# Fitting a minibinder to chorismate mutase

This site on chorismate mutase from Acidobacteriota poses a mixed chemical problem. Its helices carry positive and negative side chains close together, while a neighboring loop presents leucines, a proline and a tyrosine. A binder must cover nonpolar surface while compensating any charges it takes away from water.

Target sequence: MSLADWRRRIDEIDRKLVELLNERSKCALEIGKLKQQANLPLYQPDREREVLENAEHNNGGPLTDAAIRRLFERIIDEARSAERIAMHKDSDGKADAKGGSSDS

Starting minibinder, 94 residues: QLTLEEAGTPEEKEELKKILWQKFLAADEAITEGLRIVRRARFRGEKLSKKDKKKLRKLIKEIEENIEEAEEINPEGEYEALRRAAREFRAEAQ

A model of the two together, with the target as the first chain:
Amino acid sequence: MSLADWRRRIDEIDRKLVELLNERSKCALEIGKLKQQANLPLYQPDREREVLENAEHNNGGPLTDAAIRRLFERIIDEARSAERIAMHKDSDGKADAKGGSSDS
Amino acid sequence: QLTLEEAGTPEEKEELKKILWQKFLAADEAITEGLRIVRRARFRGEKLSKKDKKKLRKLIKEIEENIEEAEEINPEGEYEALRRAAREFRAEAQ
């Protein structure tokens, strides 16, 4: 395989990674709605630890377990931030329904 | 402070749940920033700077204030996850 062939494989893999990350975030948002209904905080440190441990357990290399952990810490952090933003906006969105004055 | 249990109508209960949720969102934002500070230092093998420690102490106060306000609305709620984050950040800021 040429250098160009390997780069095309990476580009396709990266496209799939983006899709999977957003699918993960959609699931996390639905879980966040359930936490809201149950009056629970978004931050669940025992579950976050379990996710990190599962990722390390599933790691077959060549990435190190430490590299996988750091990647998933960021994935979890960004997903929880997206949950917070989306669920805060939903709260404000109903208050803003009368609007029409958002003409900037 | 009216609590969730004291709410007399579904409308009052829903309003209190919205306020409670805003406290959880504020605490979560502070926890997220605190985790970024601590993990960045760990990744680089560095001690927290004086500036980072000062920021972390401010975040701890924000977390604890939001817990207190949430507990006033829902005294029977579950707050240990948030309290644990504050305790862990306090240990890092020493």

All structures and outcomes are computed, not measured, with each effect judged by comparing how a structure prediction model rates the interfaces. Each candidate is made from the best design so far, called the parent. Mutations always refer to the binder.

## 1. Lys17Leu, Trp21Thr and Asp28Gln

In the binder's first helix, Lys17 grazes target Asn39, and Trp21 lies against target Lys35, Gln36, Leu42 and Met87. Asp28 touches target Leu42 and forms salt bridges with target Arg80 and Arg84. What follows from replacing all three?

Prediction: The candidate is far less likely to bind, by the model, and has no reliable pose. Losing both a broad aromatic surface and a charge partner for two arginines is a plausible cause.

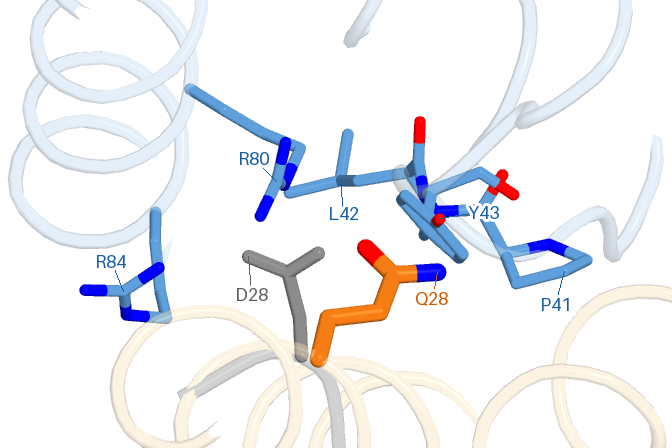
Asp28Gln overlaid on the parent's pose, with the old side chain gray, the new one orange, and target residues including Leu42, Arg80 and Arg84 blue. These views use one predicted model apiece and draw its polar contacts as dashes; a bond that most other predictions lack is treated as absent in the text.

## 2. Arg36Asn, Arg39Met and Glu78Asp

Further along that helix, Arg36 pairs with target Asp77 and Glu78, and Arg39 with target Glu73. The binder's own Glu78, in a loop, touches target Leu40. How do two neutral residues and a shorter acid fare?

Prediction: They come out far behind, and the model cannot place the binder confidently. Removing both arginines probably leaves the target's acidic patch short of partners.

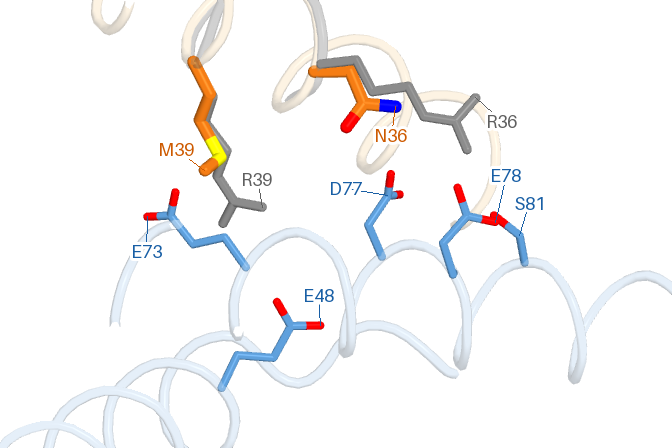
Arg39Met and Arg36Asn overlaid on the parent's pose, with target Glu73, Asp77 and Glu78.

## 3. Asp28Tyr and Arg84Lys

Asp28 bridges two target arginines. Binder Arg84, in the third helix, touches target Pro45 and pairs with target Asp46, near the like charge of target Arg49. What do tyrosine and lysine do here?

Prediction: By the model, binding is much less likely, with no dependable pose. Lysine preserves its position's charge, so suspicion falls mainly on the bulky, neutral tyrosine.

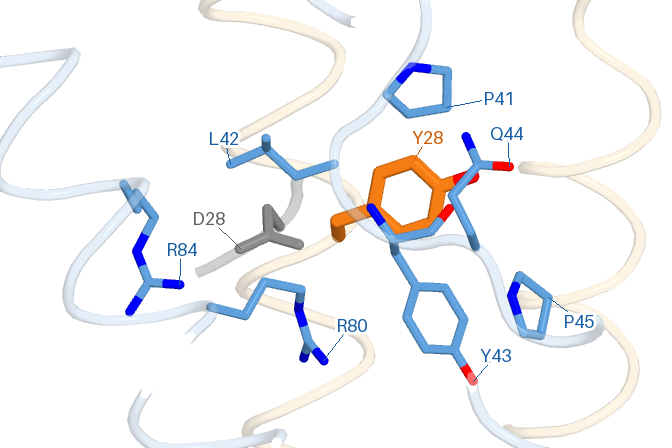
Asp28Tyr overlaid on the parent's pose, with target Leu42, Tyr43, Arg80 and Arg84.

## 4. Glu29Asp, Ile31Phe and Leu35Tyr

On the first helix, Glu29 rests against target Arg84, while Ile31 and Leu35 meet target Tyr43. What happens with a shorter acid and two aromatic rings?

Prediction: This candidate falls far behind the parent and finds no settled placement. The rings may crowd target Tyr43, although the shortened acid could also contribute.

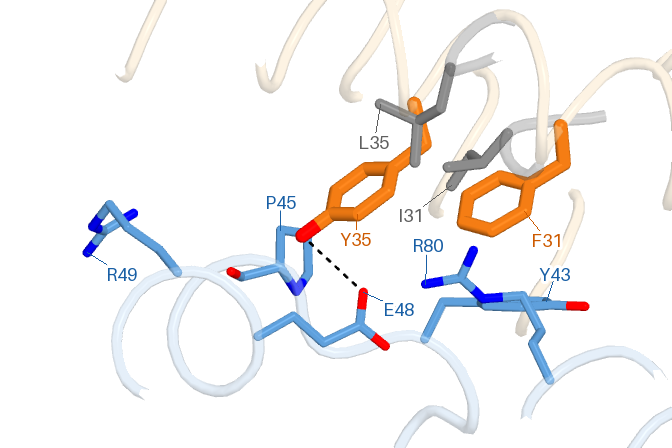
Leu35Tyr and Ile31Phe, with target Tyr43, Pro45 and Arg80.

## 5. Leu25Val, Arg36Gln and Arg87Ala

Leu25, in the first helix, contacts target Arg84 and His88, and Arg36 pairs with target Asp77 and Glu78. Arg87, in the third helix, has no lasting target contact. What comes of trimming the leucine and removing two charges?

Prediction: The candidate comes out ahead and becomes the parent. Val25 still meets target Arg84, binder Gln36 only brushes target Asp77, and binder Thr32 now rests against that aspartate. Packing is lost between binder Glu78 and target Leu40, and between binder Arg84 and target Pro45. These contacts do not clearly explain the gain.

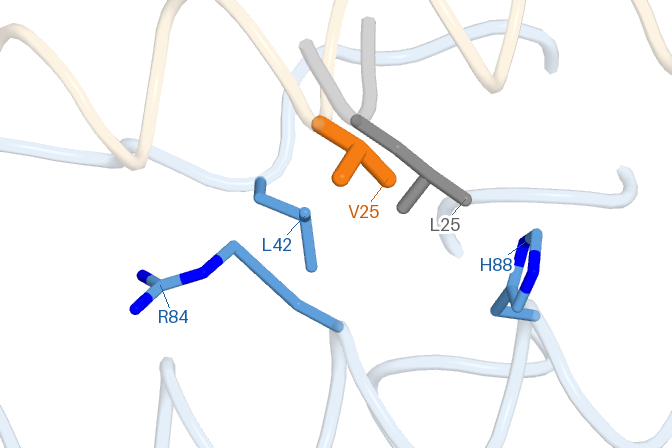
Leu25Val, with target Leu42, Arg84 and His88.

## 6. Lys18Leu and Glu78Asn

Lys18, in the first helix, lies against target Ser91, and binder Glu78 now just skims target Leu40 and Pro41. Does making both neutral matter?

Prediction: The model finds this candidate more likely to bind, so both mutations carry forward. Leu18 grazes target Gln36, and Asn78 grazes target Pro41. Binder Lys17 gains a hydrogen bond to the backbone of target Gln37, suggesting an indirect benefit.

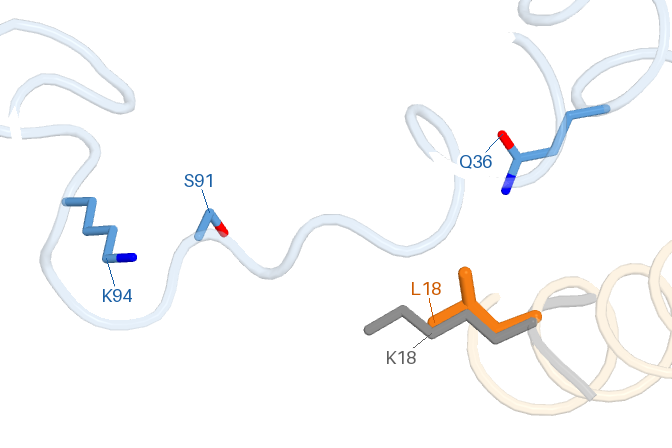
Lys18Leu, with target Gln36, Ser91 and Lys94.

## 7. Leu18Val, Phe24His and Phe43Leu

Along the first helix, Leu18 lightly touches target Gln36, Phe24 covers target Leu40 and Pro41, and Phe43 meets target Arg70. How do three smaller side chains compare?

Prediction: They land far behind. Val18 contacts target Ser91 and Leu43 retains target Arg70, but His24 keeps only target Pro41, and the Lys17 hydrogen bond disappears. Polar histidine may cover the nonpolar loop poorly, though its effect is not isolated.

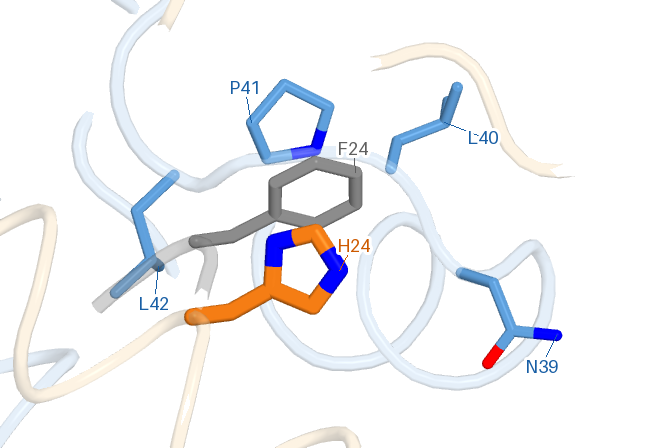
Phe24His, with target Asn39, Leu40, Pro41 and Leu42.

## 8. Asp28Trp and Phe43Trp

Asp28 pairs with target Arg80 and Arg84, while Phe43 lies against target Arg70. What if tryptophan faces the arginines at both positions?

Prediction: Binding becomes far less likely, by the model, and no trustworthy pose emerges. An indole can stack on arginine, but at position 28 it probably cannot replace two salt bridges.

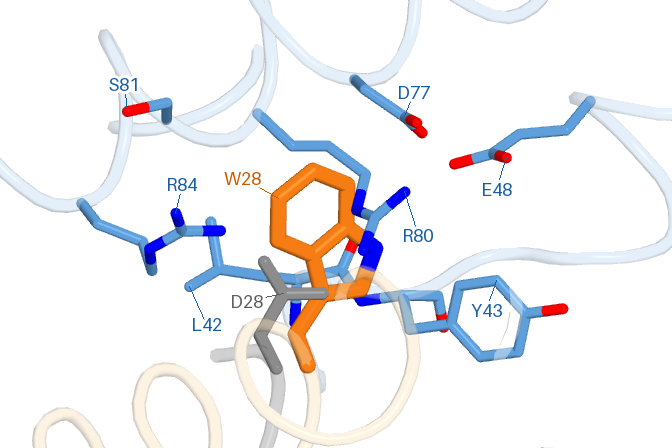
Asp28Trp overlaid on the parent's pose, with target Leu42, Arg80 and Arg84.

## 9. Trp21Phe and Val25Leu

Trp21 spans target Lys35, Gln36, Leu42 and Met87, and in this parent Val25 touches target Leu42 and Arg84. What results from shrinking the ring and restoring the leucine?

Prediction: The pair comes out behind. Leu25 adds contacts with target Met87 and His88, but Phe21 misses target Lys35, and Lys17 loses its hydrogen bond. The larger ring with the smaller neighbor may seat this end of the helix better.

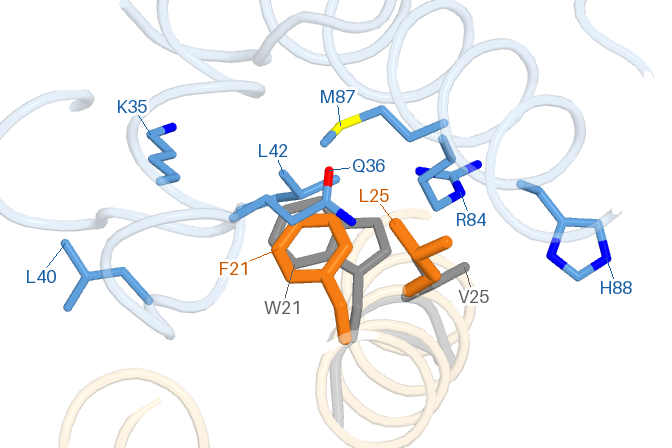
Trp21Phe and Val25Leu, with target Lys35, Gln36, Leu42, Arg84, Met87 and His88.

## 10. Asp28Lys and Ile31Val

Asp28 faces target Arg80 and Arg84, and Ile31 touches target Tyr43. How does the design respond to a reversed charge and one less carbon?

Prediction: It drops far behind, without a confident placement. Lysine would be expected to repel the arginines. Every replacement of Asp28 so far fits a need for its negative charge, although each comes with other mutations.

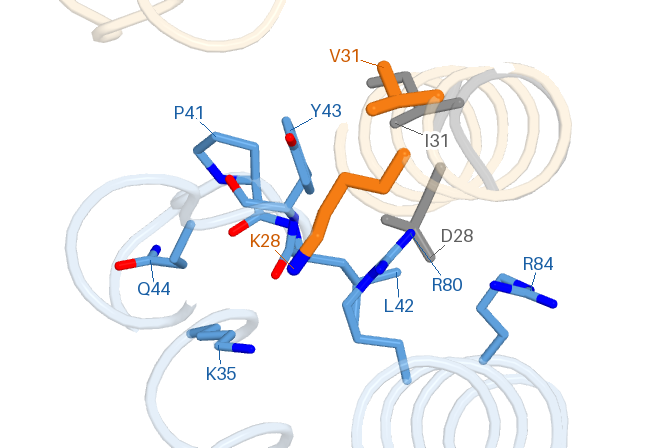
Asp28Lys and Ile31Val overlaid on the parent's pose, with target Tyr43, Arg80 and Arg84.

## 11. Ile19Glu and Phe43Asp

Ile19, in the first helix, makes no consistent target contact, and Phe43 leans on target Arg70. What happens when both become acids?

Prediction: This candidate is more likely to bind, by the model, and is the new parent. Glu19 stays off the interface, and Asp43 still touches target Arg70. Binder Arg42 gains a salt bridge with target Glu73, while also nearing the like charge of target Arg69. Better charge matching may help, but neither mutation can claim the gain alone.

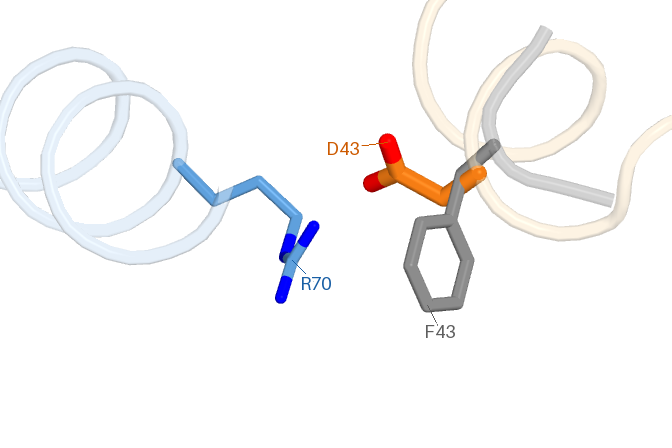
Phe43Asp, with target Arg70.

## 12. Gln36Tyr and Leu82Ile

Binder Gln36 just reaches target Asp77, and Leu82, in the third helix, sits against target Pro41. What do a ring and a shifted branch point change?

Prediction: The candidate ends up behind. Tyr36 finds no steady partner, while Ile82 keeps target Pro41. Binder Lys17 gains packing against target Asn39 as Phe24 loses it, and binder Ala85 loses target Tyr43. The fit along the target loop may be disturbed.

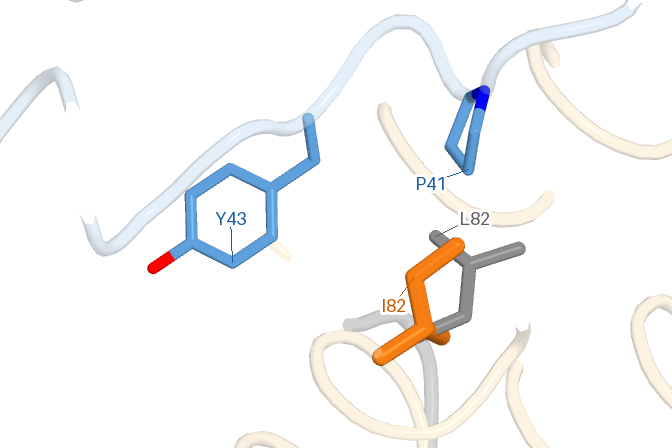
Leu82Ile, with target Pro41 and Tyr43.

## 13. Leu20Pro and Leu82Met

Leu20, in the first helix, contacts target Asn39, and Leu82 contacts target Pro41. How do proline and methionine serve in their places?

Prediction: The model makes binding far less likely. Pro20 scarcely reaches target Asn39, while Met82 retains target Pro41. Binder Asp28 gains a hydrogen bond to the backbone of target Tyr43, but Lys17 loses its own. Proline lacks the amide hydrogen that helices use and may distort this one.

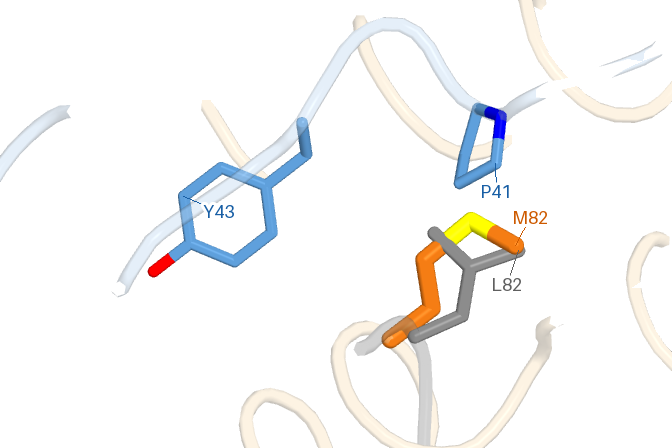
Leu82Met, with target Pro41 and Tyr43.

## 14. Ile31Gln and Leu82Trp

From separate helices, Ile31 and Leu82 meet target Tyr43 and Pro41, respectively. What follows when one turns polar and the other grows?

Prediction: The result is far behind the parent, with no reliable pose to inspect. Glutamine may weaken nonpolar packing, and tryptophan may be too large to fit beside the loop.

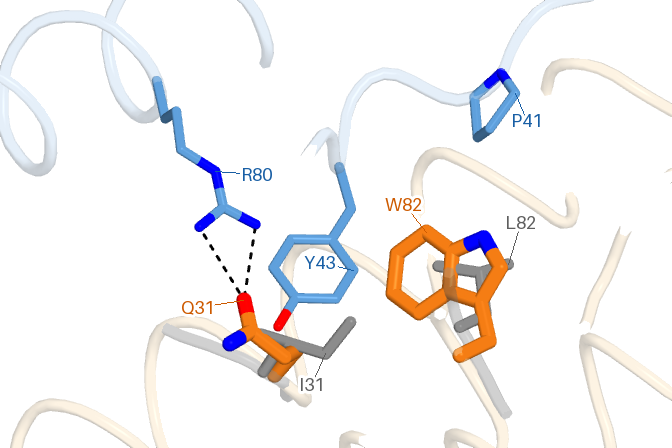
Ile31Gln and Leu82Trp, with target Pro41, Tyr43 and Arg80.

## 15. Leu18Lys, Glu29Ala and Ala81Glu

Leu18 skims target Gln36 and Ser91, Glu29 touches target Arg84, and Ala81, in the third helix, meets target Pro45. What does redistributing charge across them do?

Prediction: By the model, the candidate is less likely to bind. Lys18 rests on target Ser91, and Ala29 and Glu81 keep their positions' partners, but Glu81 lies near target Asp46, where repulsion may be costly. Binder Leu82 gains target Tyr43, while Phe24 loses target Asn39.

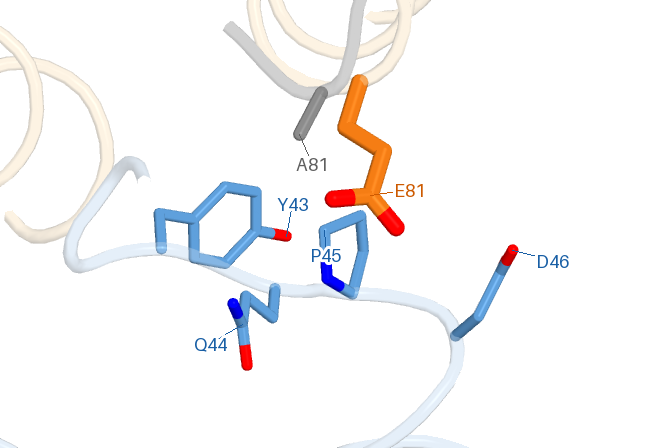
Ala81Glu, with target Tyr43, Pro45 and Asp46.

## 16. Leu35Phe and Arg84Phe

Leu35 lies against target Tyr43, while binder Arg84 touches target Pro45 and pairs with target Asp46, close to target Arg49. How does phenylalanine fare at both positions?

Prediction: This pair comes out far behind, and the binder's placement is uncertain. Losing the salt bridge, crowding the tyrosine, or both probably outweighs any relief from the nearby like charge.

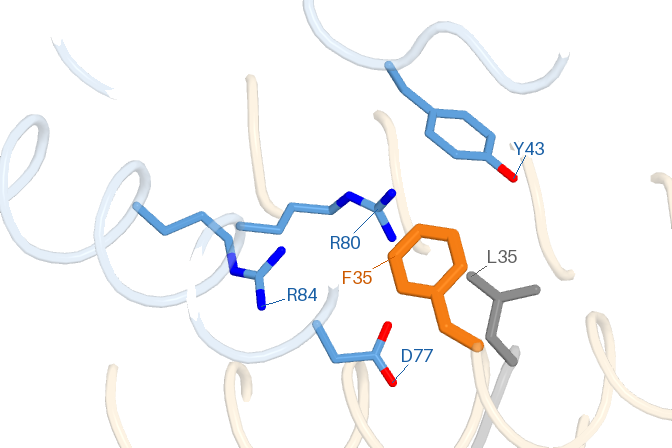
Leu35Phe, with target Tyr43, Asp77, Arg80 and Arg84.

## 17. Phe24Tyr and Glu29Arg

Phe24 covers target Asn39, Leu40 and Pro41, and Glu29 sits against target Arg84. What is the effect of an added hydroxyl and a reversed charge?

Prediction: The candidate finishes behind the parent. Tyr24 keeps those contacts and adds a hydrogen bond to the backbone of target Asn39, while binder Leu82 gains target Tyr43. Arg29 still touches target Arg84. The contacts alone do not explain the decline, though a positive charge beside that arginine may be unfavorable.

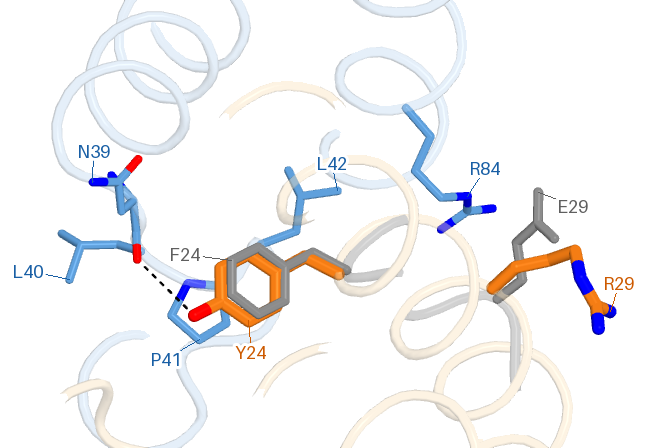
Phe24Tyr and Glu29Arg, with target Asn39, Leu40, Pro41 and Arg84.

## What the target asks of a binder

The best design is candidate 11, carrying Lys18Leu, Ile19Glu, Leu25Val, Arg36Gln, Phe43Asp, Glu78Asn and Arg87Ala. It comes out far ahead of the start in the prediction, with a confidently modelled interface.

Final sequence: QLTLEEAGTPEEKEELKLELWQKFVAADEAITEGLQIVRRARDRGEKLSKKDKKKLRKLIKEIEENIEEAEEINPEGNYEALRRAAAEFRAEAQ

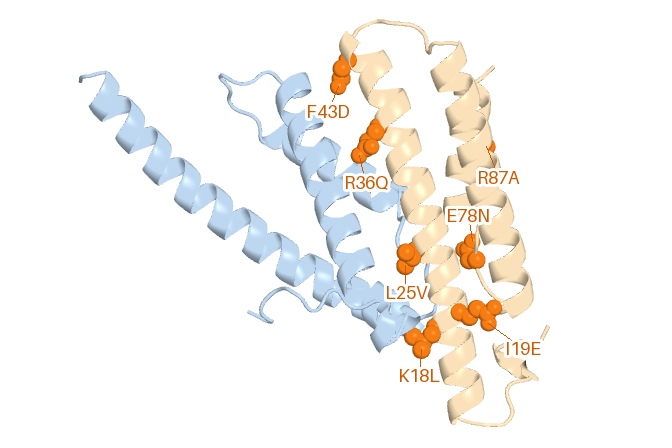
The final complex, with the target pale blue, the binder pale orange, and side chains that differ from the start as orange spheres.

The predictions favor keeping the center of the interface and adjusting mostly its edges, though grouped mutations make each preference an inference. On the charged surface, they favor a small acid at binder position 28 and a hydrogen-bonding Thr32, both facing target Arg80 and Arg84. Binder Arg39 and Arg42 pair with target Glu73, binder Arg84 pairs with target Asp46, and an acid at binder position 43 fits beside target Arg70.

Around the target loop, they favor a broad tryptophan at binder position 21, phenylalanine at 24 and compact valine at 25. Aliphatic Ile31, Leu35 and Leu82 cover target Tyr43 and Pro41, with small Ala81 and Ala85 alongside.

The predictions argue against replacing binder Asp28, putting aromatic rings at positions 31, 35 or 82, introducing proline into the first helix, or placing like charges beside target Asp46 and Arg84.